Mutating a nanobody against an Asgard Roadblock/LAMTOR2 protein

The target was a Roadblock/LAMTOR2 domain-containing protein from the Asgard archaea, possibly a single domain of it: MVNTIKRTIRIIQSNYPSIRGACVFTSEGRIAFQTENMQLGSDASRLLQVWQQNQKEFTIKHLNFVTALRDKNSFVGINPSGATSIICGTGRGTWYVAVFVPMDVDKTSILKECQRAAKSIESTTSIFSI

The starting binder was a nanobody (VHH) of 116 residues: EVQLVESGGGLVQAGGSLRLFCAASGFTISSNIMAWLRQAPGKRREWVALIMSDGDTFYADSVKDRFTISRDNAKNTVSLQMNSLKPEDTAIYFCARLDPGLRLLWGQGTQVTVSS

In silico complex, binder last:
Amino acid sequence: MVNTIKRTIRIIQSNYPSIRGACVFTSEGRIAFQTENMQLGSDASRLLQVWQQNQKEFTIKHLNFVTALRDKNSFVGINPSGATSIICGTGRGTWYVAVFVPMDVDKTSILKECQRAAKSIESTTSIFSI
Amino acid sequence: EVQLVESGGGLVQAGGSLRLFCAASGFTISSNIMAWLRQAPGKRREWVALIMSDGDTFYADSVKDRFTISRDNAKNTVSLQMNSLKPEDTAIYFCARLDPGLRLLWGQGTQVTVSS
Repeated sequence: MVNTIKRTIRIIQSNYPSIRGACVFTSEGRIAFQTENMQLGSDASRLLQVWQQNQKEFTIKHLNFVTALRDKNSFVGINPSGATSIICGTGRGTWYVAVFVPMDVDKTSILKECQRAAKSIESTTSIFSI
Repeated sequence: EVQLVESGGGLVQAGGSLRLFCAASGFTISSNIMAWLRQAPGKRREWVALIMSDGDTFYADSVKDRFTISRDNAKNTVSLQMNSLKPEDTAIYFCARLDPGLRLLWGQGTQVTVSS
């Protein structure tokens, strides 16, 4: 499980070297994997609350964000100062893949990769929560 | 070709007002998140105001209740009304757009100088 998650994240980082960090967590906010530069901790649960409540302004890791894109499977927050963006994707809402990226990169392709990674993790985990 | 051209900057006394304009071409502003950013000498670029595609607006705490972002969809322009200006508002002001790739792209900027 964790080795599959690590491999999935390694592939995304190889394809998108602009990614500055990654975090994989469940719908309950439980972190299964996070890189040194994206240790969300309790902010994983906060991100899910922001998403579910359609909050338009929020704070993660002491950075202020505005919600730029939110739908069922997609979330993008931008830091208005241009320092970073947070991208989060899911397949069926049981597993989430989040990354930090620079403001000047194409986020649409990275978002699709986050969703694809989440779907892959969802497929390899039991139907029952682990 | 996508372009953002800022104008309306200048020198103004503290307590005064100034209105900045941003002319957009090559895209429709009403379908995009538009913003004003600023950069003071020796400081990092900071956000000032945002206007969402649905018309909702957001402001940095330092400018709240003094600045107003607005747009004119017919003219394809974004404006920033700046009232009660302070010397700390001195900066280069940039108009910005969130493009289809969700990148924040900005123009050349316009200088605002507030003297005491």

Residues are numbered sequentially along each chain, without an antibody numbering scheme. All structures and outcomes here were computed, and none was measured.

The site on the target comprised strand residues E57, V66 to L69, V76 and I78, loop residues K56, P80, S81 and M103 to D106, and helix residues K107 and T108. In the starting model, the binder's CDR3 lay along target M103 to T108, with its L98 against target I78 and its L102 against target L69, V76 and K107. Binder I33 in CDR1 rested on target A68, while framework W47 and CDR2 residue L50 met target P80. Binder D54 and D56, also in CDR2, formed salt bridges with target K56. This nanobody served as the first lead, and each design was made from the current lead and compared with it.

1. Due to L50Y in CDR2, the predicted interaction was reinforced. The leucine had rested on target P80, whereas the tyrosine lay against V66 in a shifted pose. Binder R45 gained a backbone hydrogen bond with target S81, and binder W47 reached target E57 and V66, although binder D54 lost its salt bridge to K56. The benefit may have come from this reseating as much as from the ring itself. This design became the current lead.

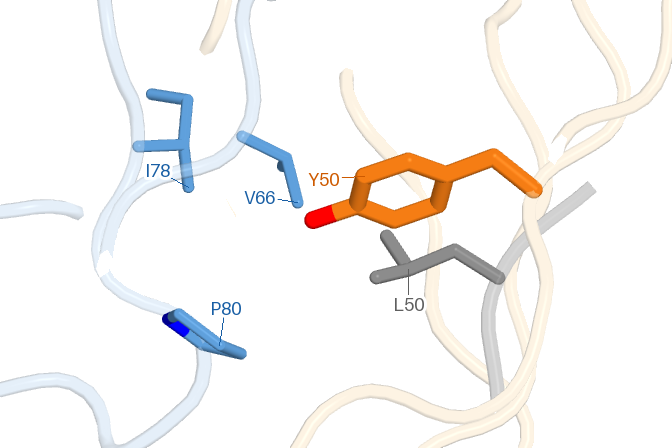
L50Y is shown near target V66, I78 and P80, with the old side chain gray, the new one orange and target residues blue. Throughout, dashed lines are the polar contacts of just the one model drawn; the text follows the consensus of the predictions, so the two can differ.

2. L102I, within the binder's CDR3, strongly disfavored predicted binding. The leucine had nestled against target A68, L69 and V76 and made a hydrogen bond to the backbone of K107. The isoleucine design yielded no reliable pose, so its contacts could not be read. Isoleucine is just as hydrophobic but branches closer to the backbone, which suggests that shape mattered here. L102 was kept.

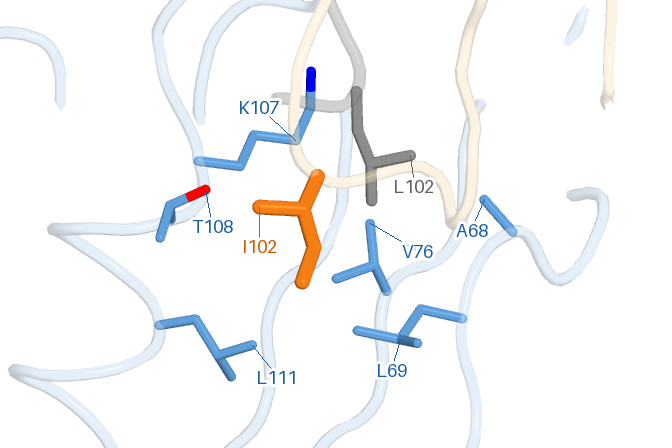
L102I is shown with target A68, L69, V76, K107, T108 and L111.

3. With L98Q in CDR3, the nanobody was predicted to bind far more loosely than the current lead. L98 had made a hydrophobic contact with target I78, and the glutamine design could not be placed with confidence. A polar amide plausibly suited that nonpolar surface poorly. The mutation was dropped.

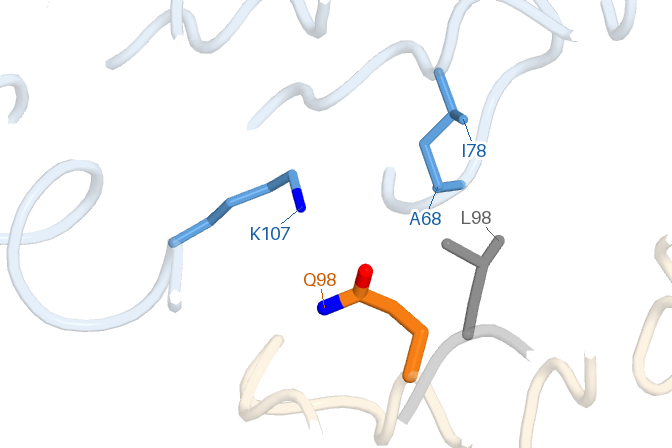
L98Q is shown with target A68, I78 and K107.

4. When L98Y was introduced into the current lead, predicted binding was weakened. Again no dependable pose emerged to show what replaced the leucine's contact with target I78. The setback was smaller than with glutamine, perhaps because the ring offered some nonpolar surface despite its awkward bulk. L98 stayed.

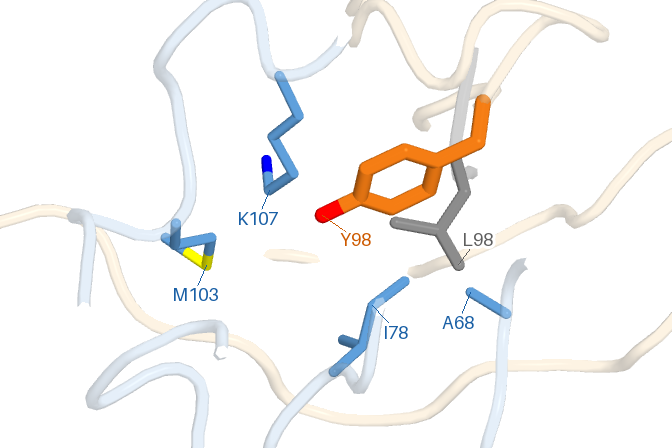
L98Y is shown with target A68, I78, M103 and K107.

5. For the variant with both M52Y and F58L in CDR2, the predicted strength of binding grew. M52 had only grazed target A68, but Y52 formed a hydrogen bond with the backbone of T67. L58 kept the phenylalanine's contact with target K56 and added one with V66. A polar anchor on the strand and extra hydrophobic packing could each have helped, and this design did not separate them. Both mutations entered the current lead.

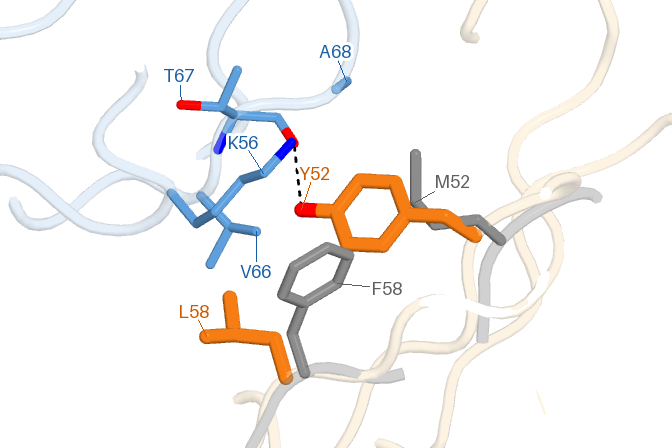
M52Y and F58L are shown with target K56, V66, T67 and A68.

6. Due to Y50H, the modelled interaction was undermined. Histidine lay against target V66 as tyrosine had, while elsewhere binder W106 lost contact with target M103. The more polar ring may have been a poorer partner for valine, though the local contacts showed little difference. The current lead kept Y50.

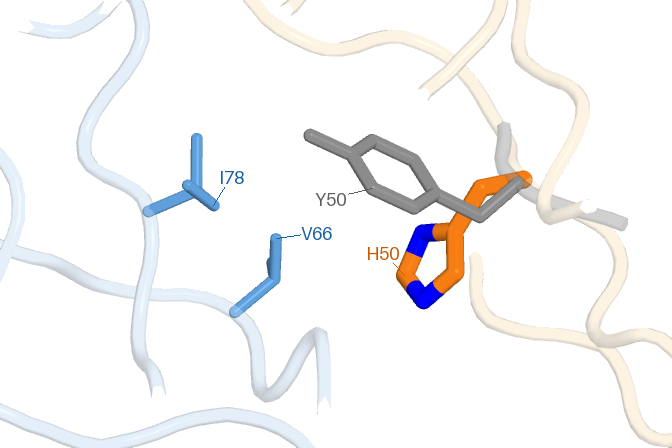
Y50H is shown with target V66 and I78.

7. L58D, within CDR2, disfavored binding in the prediction. The leucine had packed against target K56 and V66, whereas the aspartate merely brushed K56 and formed no salt bridge with it. Binder Y52 also lost its hydrogen bond to T67, and a new contact between binder R45 and target S81 did not compensate. The position seemed to need nonpolar bulk more than a charge opposite to the lysine's. L58 was retained.

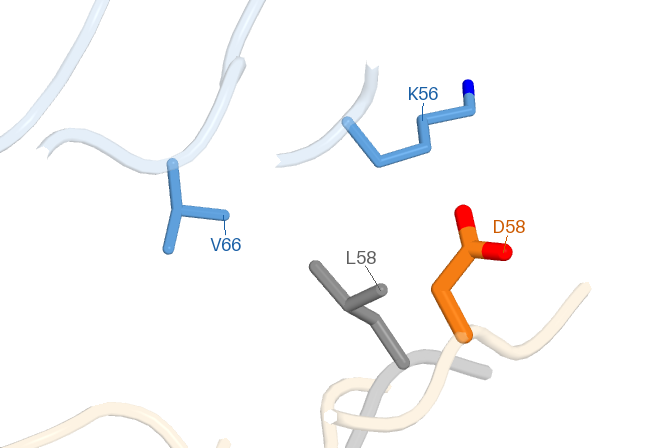
L58D is shown with target K56 and V66.

8. With Y50L, which restored the original residue, the nanobody was predicted to bind more tightly than the current lead. Both side chains lay against target V66, so the contacts did not explain the gain. Tyrosine had been preferred in design 1, but Y52 and L58 had arrived since, and the smaller leucine may have fitted better among them. A substitution can be worth retesting once its neighbors change. This design became the current lead.

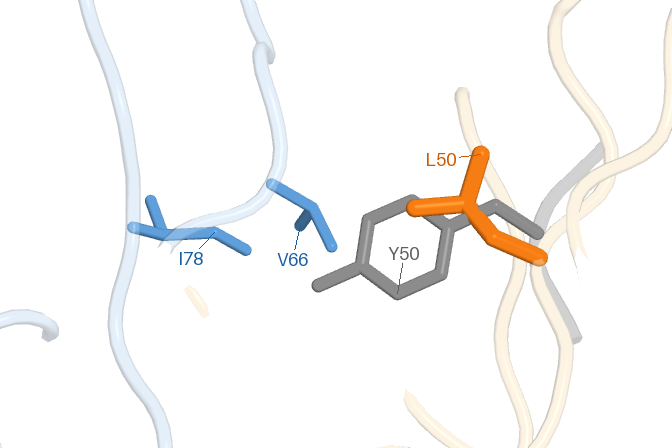
Y50L is shown with target V66 and I78.

9. When G101K was introduced into CDR3, predicted binding was improved. Glycine had contributed a backbone-to-backbone hydrogen bond with target K107. Lysine preserved that bond, lay against target D106 and formed a salt bridge with it. Adding a complementary charge without disturbing the backbone pairing probably accounted for the gain, even though binder L50 eased away from V66. K101 was carried forward.

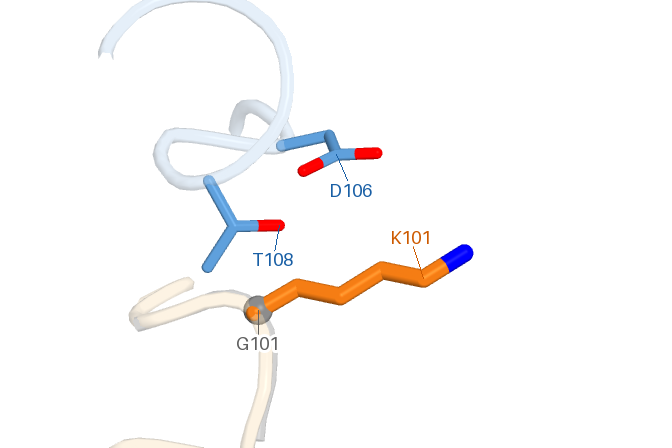
G101K is shown with target D106 and T108.

10. For the L102F variant, the predicted strength of binding persisted at about the same level. Phenylalanine kept the leucine's contacts with target L69, V76 and K107, including the backbone hydrogen bond, and extended to A68 and T108. Binder L50 regained V66, and binder K101 touched T108. The patch apparently had room for a ring, but the additional contacts brought no clear advantage. The current lead kept L102.

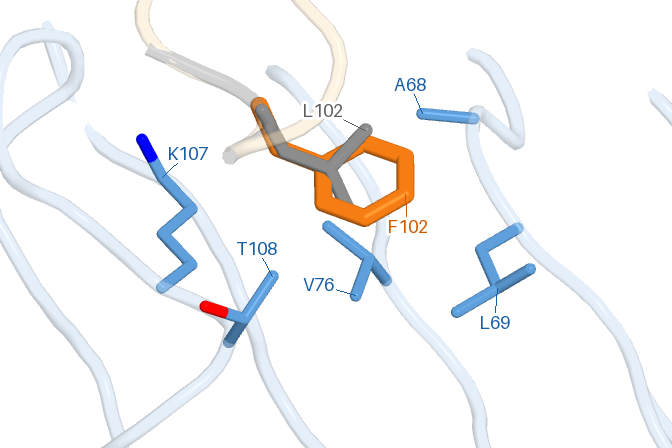
L102F is shown with target A68, L69, V76, K107 and T108.

11. Due to L98G, the predicted interaction was severely undermined. In the current lead, L98 spanned target A68 and I78, and without its side chain no trustworthy pose was found. Glycine would remove that packing and might also loosen CDR3. Together with the glutamine and tyrosine results, this pointed to a need for a medium-sized hydrophobic residue. L98 remained.

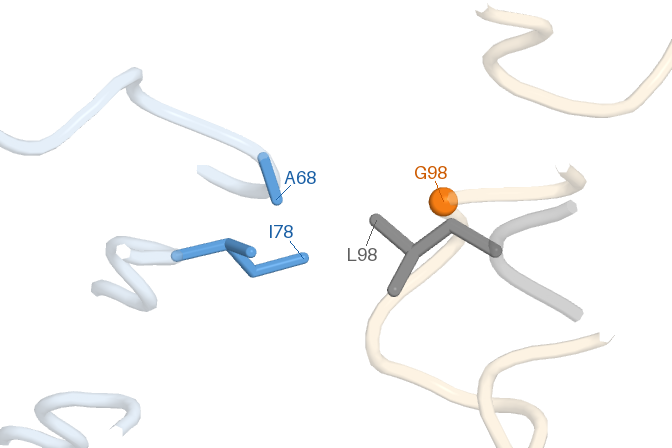
L98G is shown with target A68 and I78.

12. L50R, within CDR2, heavily disfavored computed binding. The leucine had been only lightly in touch with target V66. Arginine packed against that valine, but binder L58 lost its own contact there. A long, charged side chain near a hydrophobic residue and target K56 may have been costly to accommodate, while also displacing a useful neighbor. The mutation was discarded.

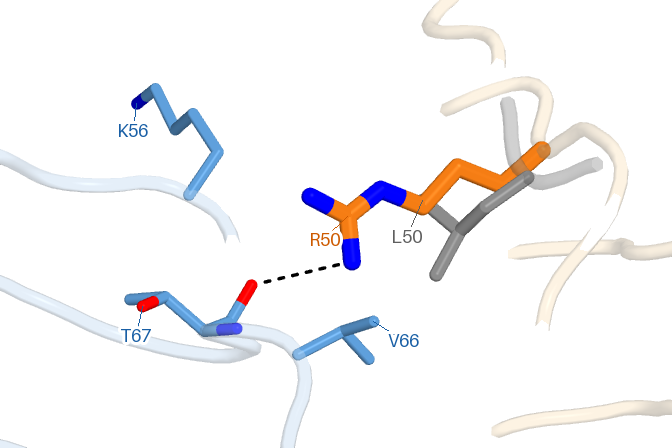
L50R is shown with target K56, V66 and T67.

13. With L102D, the nanobody was expected to bind far more loosely. The hydrogen bond to the backbone of target K107 survived, but the packing against L69, V76 and K107 disappeared, and the carboxylate sat near the like charge of target D106. Binder W47 and L58 also lost V66 and binder L98 lost A68, although L50 gained V66 and Y52 gained contacts with K56. Lost hydrophobic packing and charge repulsion were the likely causes. L102 was kept.

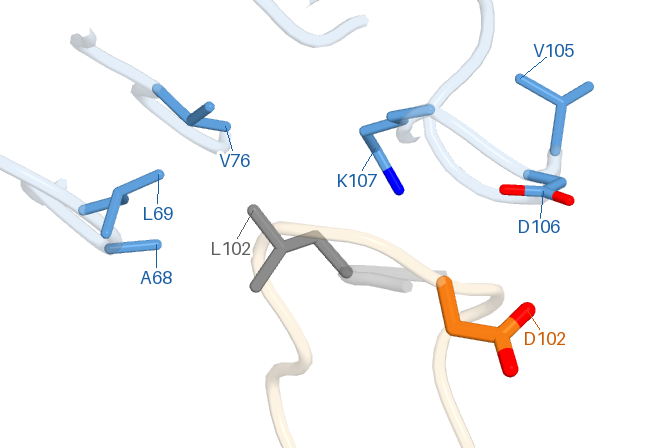
L102D is shown with target A68, L69, V76, V105, D106 and K107.

14. When Y52F was introduced into the current lead, predicted binding was greatly weakened. Removing the hydroxyl eliminated the hydrogen bond to the backbone of target T67, and the remaining ring only skimmed K56 and T67. Binder D56 gained a salt bridge with target K56, which did not make up the loss. Because the residues differ only by that hydroxyl, this was good evidence that the hydrogen bond mattered. Y52 stayed.

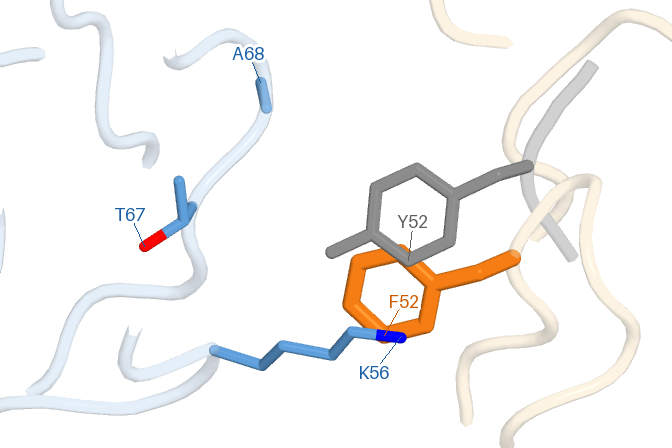
Y52F is shown with target K56, T67 and A68.

15. For the R103L variant in CDR3, the predicted strength of binding shrank sharply. Arginine had stretched along target D104, V105 and D106, whereas leucine reached only V105. Binder L104 also lost its backbone hydrogen bond with target M103, though binder Y52 gained a contact with K56. Arginine's length, and perhaps its positive charge beside an acidic loop, seemed to keep CDR3 seated. R103 was retained.

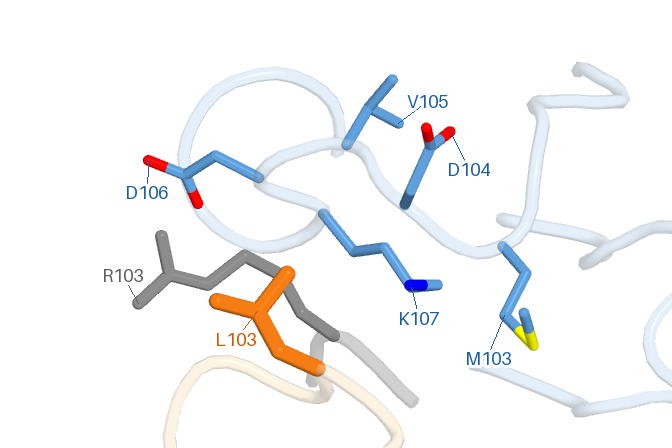
R103L is shown with target M103, D104, V105, D106 and K107.

16. Due to L58N in CDR2 together with P100L in CDR3, the modelled interaction was badly undermined. N58 stayed against target K56 and formed a hydrogen bond with its backbone, but gave up the leucine's contact with V66. At position 100, proline and leucine alike only grazed target T108, while binder L98 lost A68. The polar residue at 58 echoed design 7, but removing proline could also have altered the loop, so neither mutation could be blamed alone. Both were dropped.

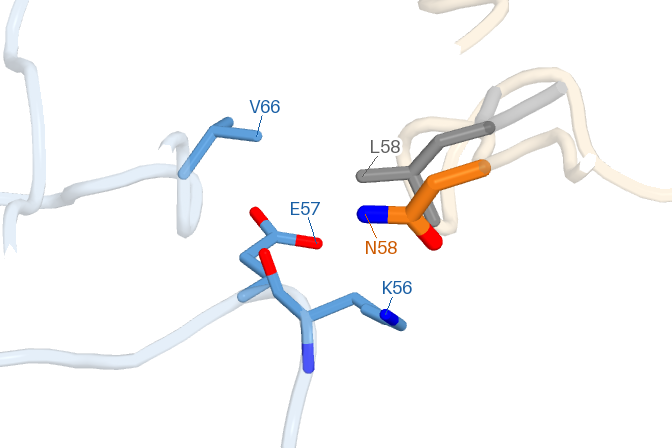
L58N is shown with target K56, E57 and V66.

The best design overall was design 9, which differed from the start by M52Y, F58L and G101K. It was predicted to bind far better than the starting nanobody, with a confidently modelled interface.

Its sequence was: EVQLVESGGGLVQAGGSLRLFCAASGFTISSNIMAWLRQAPGKRREWVALIYSDGDTLYADSVKDRFTISRDNAKNTVSLQMNSLKPEDTAIYFCARLDPKLRLLWGQGTQVTVSS

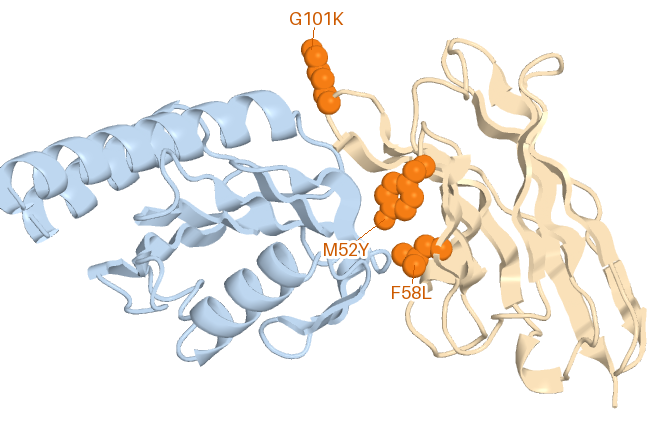
The final complex is shown with the target pale blue, the binder pale orange and the side chains that differ from the start as orange spheres.

Against this target, the predictions favored a hydrophobic CDR3 core flanked by positive side chains. Leucine at binder position 98 suited target A68 and I78, and leucine or phenylalanine at 102 suited L69, V76 and K107. Lysine at 101 paired with target D106, and arginine at 103 covered the loop from D104 to D106. Backbone hydrogen bonds from binder 101 and 104 to target K107 and M103 accompanied this arrangement.

In CDR2, the predictions favored tyrosine at 52, whose hydroxyl reached the backbone of target T67, and leucine at 58 against K56 and V66. With those in place, leucine was the best residue tried at 50. Binder I33 on target A68 and binder W47 on E57, V66 and P80 also contributed contacts, but were never varied.

The predictions disfavored polar or charged replacements facing the hydrophobic strands, as with histidine or arginine at 50, aspartate at 58 or 102, and glutamine at 98. They also argued against glycine or tyrosine at 98, isoleucine at 102, leucine at 103 and removal of the hydroxyl at 52.